Engineer: A tryptophan ends the chain of our target, a fungal N-terminal domain-containing protein from Chaetomiaceae, and a 91-residue minibinder sits against it.

The target sequence is MDPFSIATGILGLLGTAATVIKFLDTVKSTLKDAPRTVAWALAEVDDVHSAITRLHGLFEHIDSIPEDARALVTVQDAAVTVSELVTSFDDLVDVLKPFGLLDPALMTTWDKAKWARRQDDVAKVIMRIQTRKASLTLMLNIFQW

The starting binder is SDREASALIRRLRRSGDAKKVRRFIRATKRNIRSIEETLDFFAEFESDDDDDEQVEANKRTLRALKKFLKALEDALDEVDDSADDYAAAAQ

In silico complex, binder last:
């Protein structure tokens, strides 16, 4: 992935993560006794969105990154992590579509029993995002030496 | 990767900067706690998917983070021993 593709991927991630956050927040605030997995998923995506926001800021000011920090973490390492996050967020969108992510009409008939049957699929995608977040946060701390 | 982690640990040791080492320790502990809480949270669902590939991937990440944390803590002890030696000599 070249630098232009990394920047495009970061912007796409920010948009997708914000959409997922808005959706999960709406589910959490609309339902009485929303499933705990909804609150958990919201917290995790919000955390990743914050990390991606930091990455975006660093890439906008790439001349601020110390030369010796760039020797520890290559642009290719960042590209791999961004690419894996893009794939994971695409999967997250797919598993959340049946619950109204892209269709507000589905929110009026939001189905807790359907969520209980499918929440394992959502959780596994978010777990995959967590492993990439761990790599991302390490890279960010190296870049901010 | 293990090579990149080792290079970072060597660089932190050379820096002698306990504040930097503590920053990496805190970040690593946060990631460990996040993954542990997730694994504990989903253990409550009594799933018989205990050998699921994603669950195992998270467990591998957790083990790698704990190994990295140990290396960071060893590096911190090394830096603190130098500071303690100086403080003891100043008494």

Analyst: All the structures and binding changes we discuss come from computation, not measurement. Mutations are always in the binder, and the residues they touch are the target's.

Engineer: The first trial puts glutamate in place of Phe42, leucine in place of Val55 and tryptophan in place of Phe68. What do the originals touch?

Analyst: Phe42 rests on Thr37, Trp40, Ala123 and Met127, Val55 grazes Met127, and Phe68 meets Leu138. The result is a large predicted loss, with no reliable pose. A charge on that mostly nonpolar patch may be costly, though any of the three could be responsible.

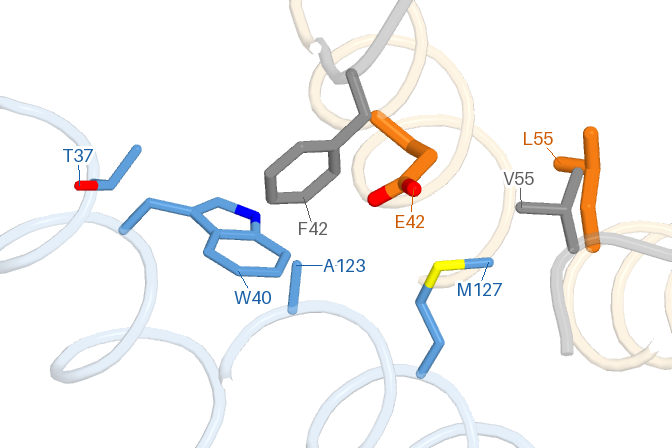
Glutamate in place of Phe42 and leucine in place of Val55, with old side chains gray, new ones orange, and the target's Thr37, Trp40, Ala123 and Met127 blue. Dashes in these pictures mark polar contacts in a single prediction; the discussion ignores those that don't recur across predictions.

Engineer: What about tyrosine in place of the binder's Glu44 and isoleucine in place of Phe45?

Analyst: Glu44 forms a salt bridge with Arg36, and Phe45 touches Thr37. Predicted affinity is essentially unchanged. The tyrosine finds no lasting partner, while the isoleucine lies against Gln119 and Asp120, so the salt bridge looks dispensable.

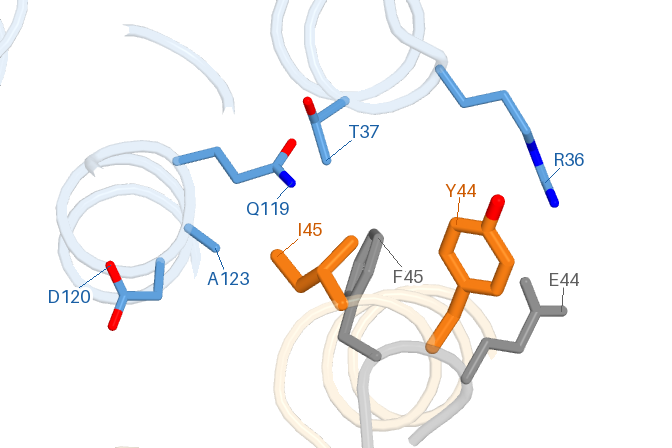
Tyrosine in place of Glu44 and isoleucine in place of Phe45, with the target's Arg36, Thr37, Gln119 and Asp120.

Engineer: And isoleucine in place of Leu8, with histidine in place of Thr38?

Analyst: Leu8 contacts Ile142 and the terminal Trp145. Thr38 hydrogen-bonds to Trp40 and Gln130 and sits against Met127. The pair underperforms in silico, and its placement is uncertain. Histidine may crowd that spot, or isoleucine's branching may fit poorly.

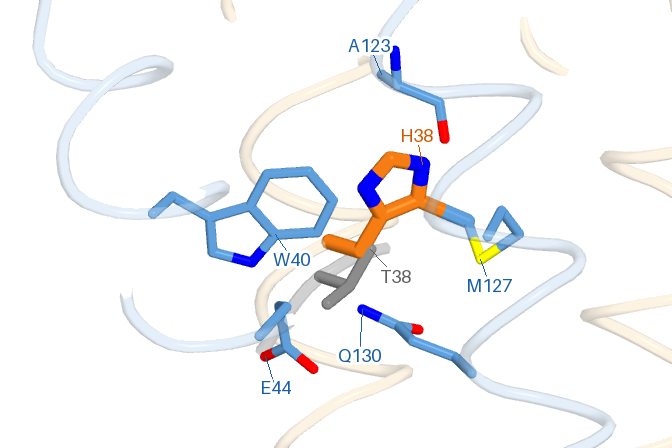
Histidine in place of Thr38, with the target's Trp40, Met127 and Gln130.

Engineer: Next is isoleucine in place of Arg11, asparagine in place of Phe24 and glutamine in place of Thr61.

Analyst: Arg11 pairs with Asp68 and lies along Leu72 and Trp145. Phe24 covers Leu138, Asn141, Ile142 and Trp145, and Thr61 touches Thr131. Predicted affinity falls sharply, leaving no dependable pose. Giving up both a salt bridge and an aromatic ring around Trp145 is a plausible cause.

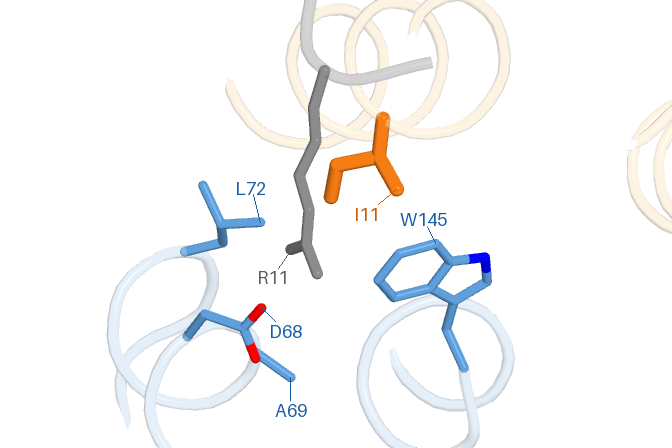
Isoleucine in place of Arg11, with the target's Asp68, Leu72 and Trp145.

Engineer: How about leucine in place of Phe24 and phenylalanine in place of Asp52?

Analyst: Phe24 has those same contacts, and Asp52, in a loop, makes a salt bridge with Lys124. This variant is predicted to bind far worse and has no trustworthy pose. Leucine may not cover the patch as a ring does, but removing the loop's charge could also matter.

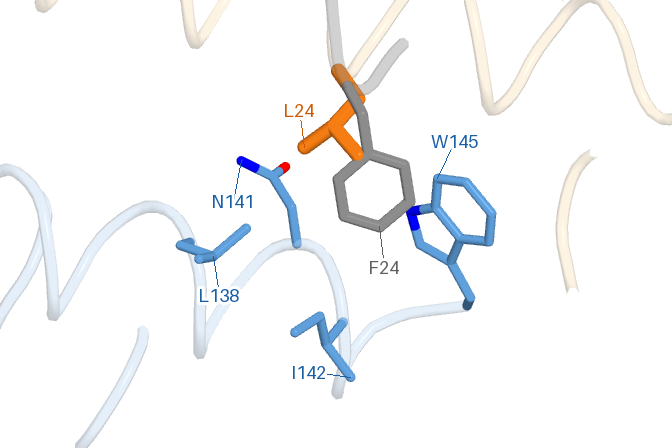
Leucine in place of Phe24, with the target's Leu138, Asn141, Ile142 and Trp145.

Engineer: What happens with tryptophan in place of Thr38 and glutamate in place of Phe41?

Analyst: Thr38 is tucked beside Trp40 and Gln130, while Phe41 leans on Arg36, Thr37 and Trp40. Together the mutations are predicted to diminish binding greatly, and no clear pose emerges. As with histidine, position 38 may lack room for a ring.

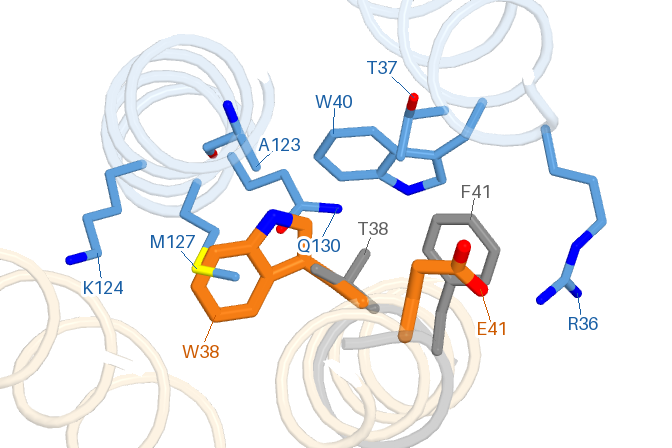
Tryptophan in place of Thr38 and glutamate in place of Phe41, overlaid on the earlier pose, with the target's Arg36, Trp40, Met127 and Gln130.

Engineer: Now take aspartate in place of Leu8, isoleucine in place of Phe42 and methionine in place of Gln54.

Analyst: Leu8 adjoins Ile142 and Trp145, Phe42 spans Trp40 and Met127, and Gln54 lies along Lys124, Met127 and Arg128. The trio underperforms badly in silico, without a settled pose. Aspartate brings charge to a greasy surface and isoleucine removes a ring, and either could hurt.

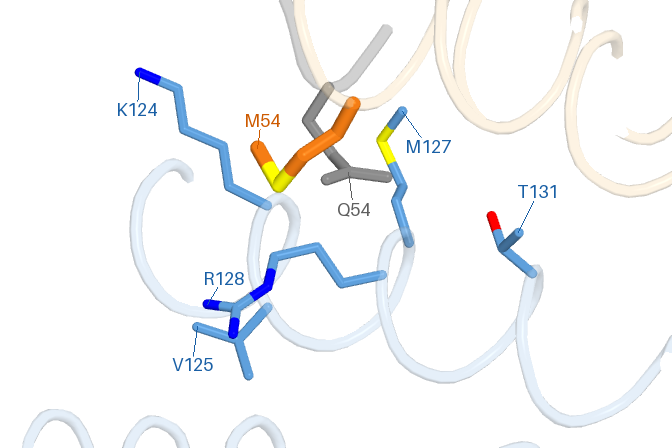
Methionine in place of Gln54, with the target's Lys124, Met127 and Arg128.

Engineer: And glutamine in place of Ala57?

Analyst: Ala57, in the third helix, has no consistent contact with the target. Predicted binding stays about level. Glutamine finds no partner either, which probably explains it. The starting design remains the current lead.

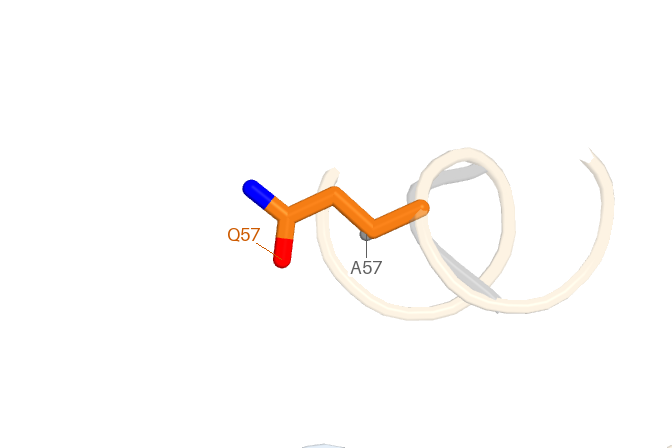
Glutamine in place of Ala57, with no target residue near enough to draw.

Engineer: What does aspartate in place of Ser34 do?

Analyst: Ser34, in the second helix, hydrogen-bonds to the target's Glu44 and Gln130. The mutation brings a large predicted gain and becomes the current lead. Aspartate forms a salt bridge with Lys133 and keeps a backbone-mediated hydrogen bond with Gln130. The new charge pair seems to outweigh repulsion from the target's nearby Asp47.

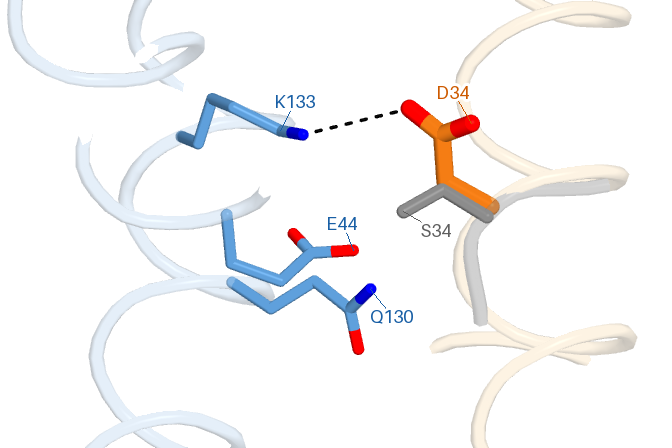
Aspartate in place of Ser34, with the target's Glu44, Gln130 and Lys133.

Engineer: On that background, what about serine in place of Thr38 and tyrosine in place of Phe42?

Analyst: Both originals touch Trp40 and Met127, and Thr38 hydrogen-bonds to Trp40 and Gln130. This design outperforms the current lead in silico and replaces it. Serine keeps both hydrogen bonds, while tyrosine lies across Asp120, Ala123, Lys124 and Met127. The binder's Phe45 also gains packing. A ring with a polar tip may suit this charged rim, though the credit can't be divided.

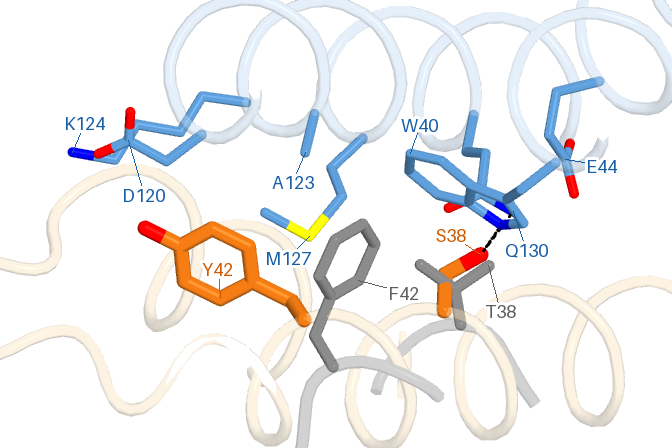
Serine in place of Thr38 and tyrosine in place of Phe42, with the target's Trp40, Asp120, Lys124, Met127 and Gln130.

Engineer: And leucine in place of Asn58?

Analyst: Asn58 hydrogen-bonds to the backbone of Met127 and touches Thr131. Predicted affinity falls. Leucine contacts Met127 and Gln130 but cannot make that bond, and the binder's Thr61 loses Thr131. The amide probably helps position the third helix.

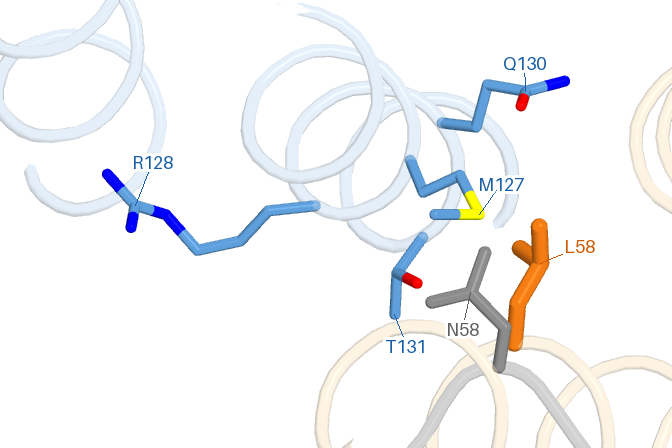
Leucine in place of Asn58, with the target's Met127, Gln130 and Thr131.

Engineer: Then comes tyrosine in place of Leu8, asparagine in place of Arg23 and tryptophan in place of Phe45.

Analyst: Leu8 meets Ile142 and Trp145, Arg23 bonds to the backbones of Asn141 and Trp145, and Phe45 touches Thr37, Gln119, Asp120 and Ala123. The predicted loss is large. Tyrosine adds Leu72, but asparagine loses hold of the target and tryptophan keeps only Thr37 and Ala123. Arginine's long reach may be what is missing.

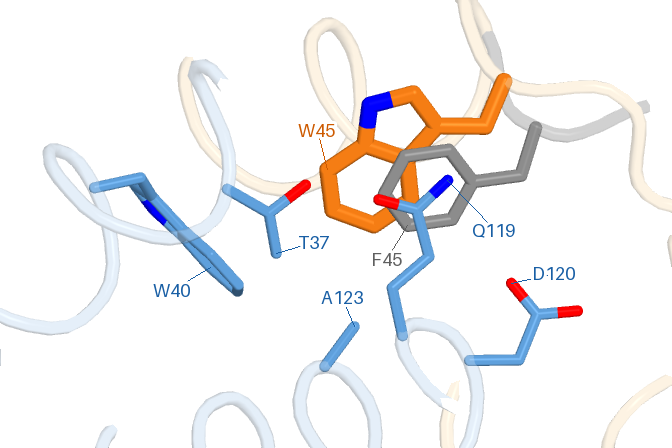
Tryptophan in place of Phe45, with the target's Thr37, Gln119, Asp120 and Ala123.

Engineer: What about tryptophan in place of Phe41, asparagine in place of Tyr42 and leucine in place of Asn58?

Analyst: Phe41 sits on Arg36, Thr37 and Trp40, Tyr42 stretches from Asp120 to Met127, and Asn58 bonds to Met127's backbone. The combination is predicted to bind much worse. Tryptophan keeps the old partners, but the other two now touch only Met127. Leucine alone costs less, so the missing ring at 42 likely adds to the damage.

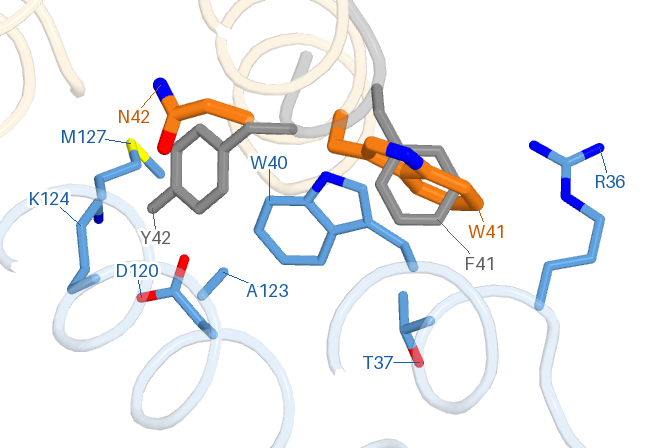
Tryptophan in place of Phe41 and asparagine in place of Tyr42, with the target's Arg36, Trp40, Lys124 and Met127.

Engineer: How about arginine in place of Ala7, phenylalanine in place of Leu65 and leucine in place of Phe68?

Analyst: Ala7 has no lasting contact, Leu65 only brushes Ala134, and Phe68 rests on Leu138. The set is predicted to boost binding and becomes the current lead. Arginine skims Leu72, phenylalanine settles on Ala134, and leucine retains Leu138. Moving the ring one helical turn may improve the fit, although no mutation is isolated.

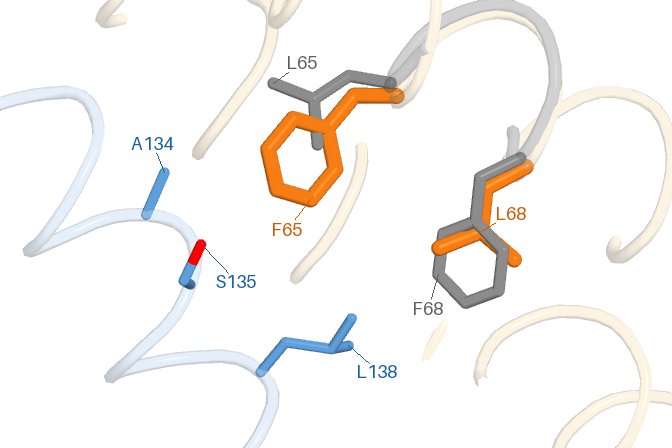
Phenylalanine in place of Leu65 and leucine in place of Phe68, with the target's Ala134, Ser135 and Leu138.

Engineer: And arginine in place of Asn31?

Analyst: Asn31 sits on Ala134 and hydrogen-bonds to its backbone and to Thr137. Predicted affinity falls steeply. Arginine gives up those contacts and brings positive charge near Lys133, whose salt bridge with the binder's Asp34 disappears. Repulsion and excess length are likely causes.

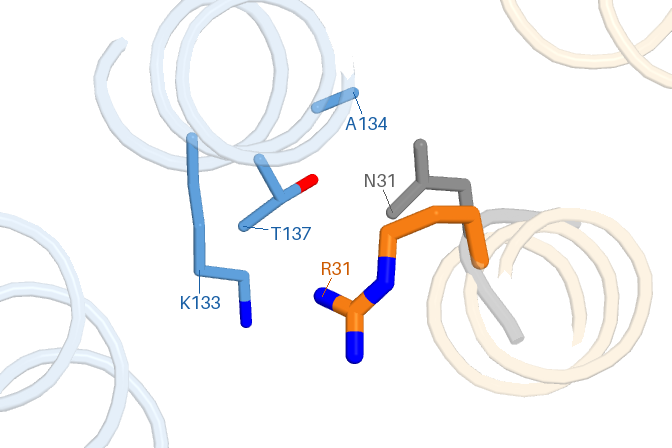
Arginine in place of Asn31, with the target's Lys133, Ala134 and Thr137.

Engineer: What about methionine in place of Glu4, isoleucine in place of Asn31 and lysine in place of Phe41?

Analyst: Glu4 is near the similarly charged Asp77, Asn31 bonds to Ala134 and Thr137, and Phe41 lies on Arg36, Thr37 and Trp40. This is a predicted gain, and all three carry forward. Methionine nestles among Val73, Asp77, Leu138, Met139 and Ile142, and isoleucine covers Ala134, Thr137 and Leu138. Lysine keeps Trp40 but sits near positive Arg36. Relieved repulsion and added nonpolar packing probably prevail, though individual shares are unknown.

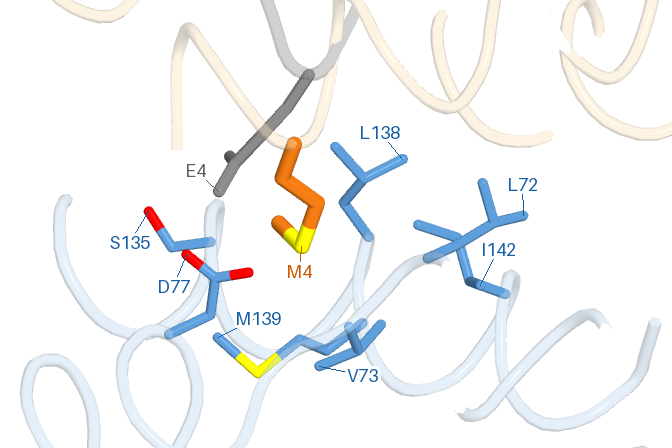
Methionine in place of Glu4, with the target's Val73, Asp77, Leu138, Met139 and Ile142.

Engineer: Which design is best overall?

Analyst: That one, which is predicted to bind far better than the start and has a confidently modelled interface.

Its sequence is SDRMASRLIRRLRRSGDAKKVRRFIRATKRIIRDIEESLDKYAEFESDDDDDEQVEANKRTLRAFKKLLKALEDALDEVDDSADDYAAAAQ

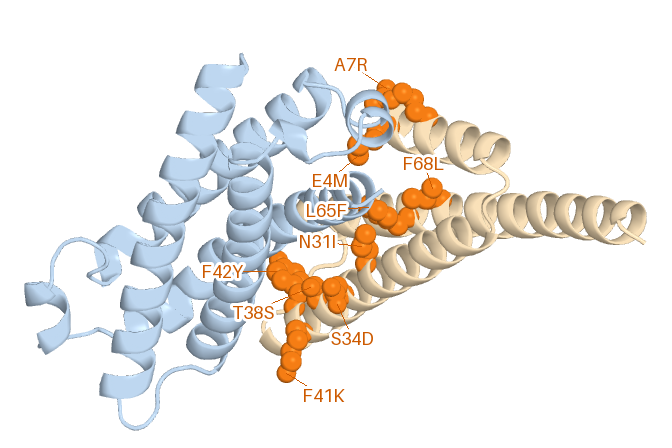
The whole final complex, with the target pale blue, the binder pale orange, and side chains differing from the start as orange spheres.

Engineer: So what does this target want from a binder?

Analyst: The predictions favor nonpolar cover over the target's stretch from Ala134 to Trp145, supplied by the binder's Met4, Leu8, Phe24, Ile31, Phe65 and Leu68. Around it, arginines at 7 and 11 pair with the target's Asp77 and Asp68, and Arg23 reaches its backbone. Near the target's Gln130 and Met127, they favor a small hydroxyl side chain at 38, an aromatic ring at 42 and asparagine at 58. Aspartate at 34 gives the clearest single predicted gain, although its salt bridge to Lys133 is absent from the final model.

They argue against arginine at 31 and leucine at 58. Rings at 38, charge at 8 and removing the rings at 24 or 42 also look unfavorable, but that evidence comes only from combined mutations.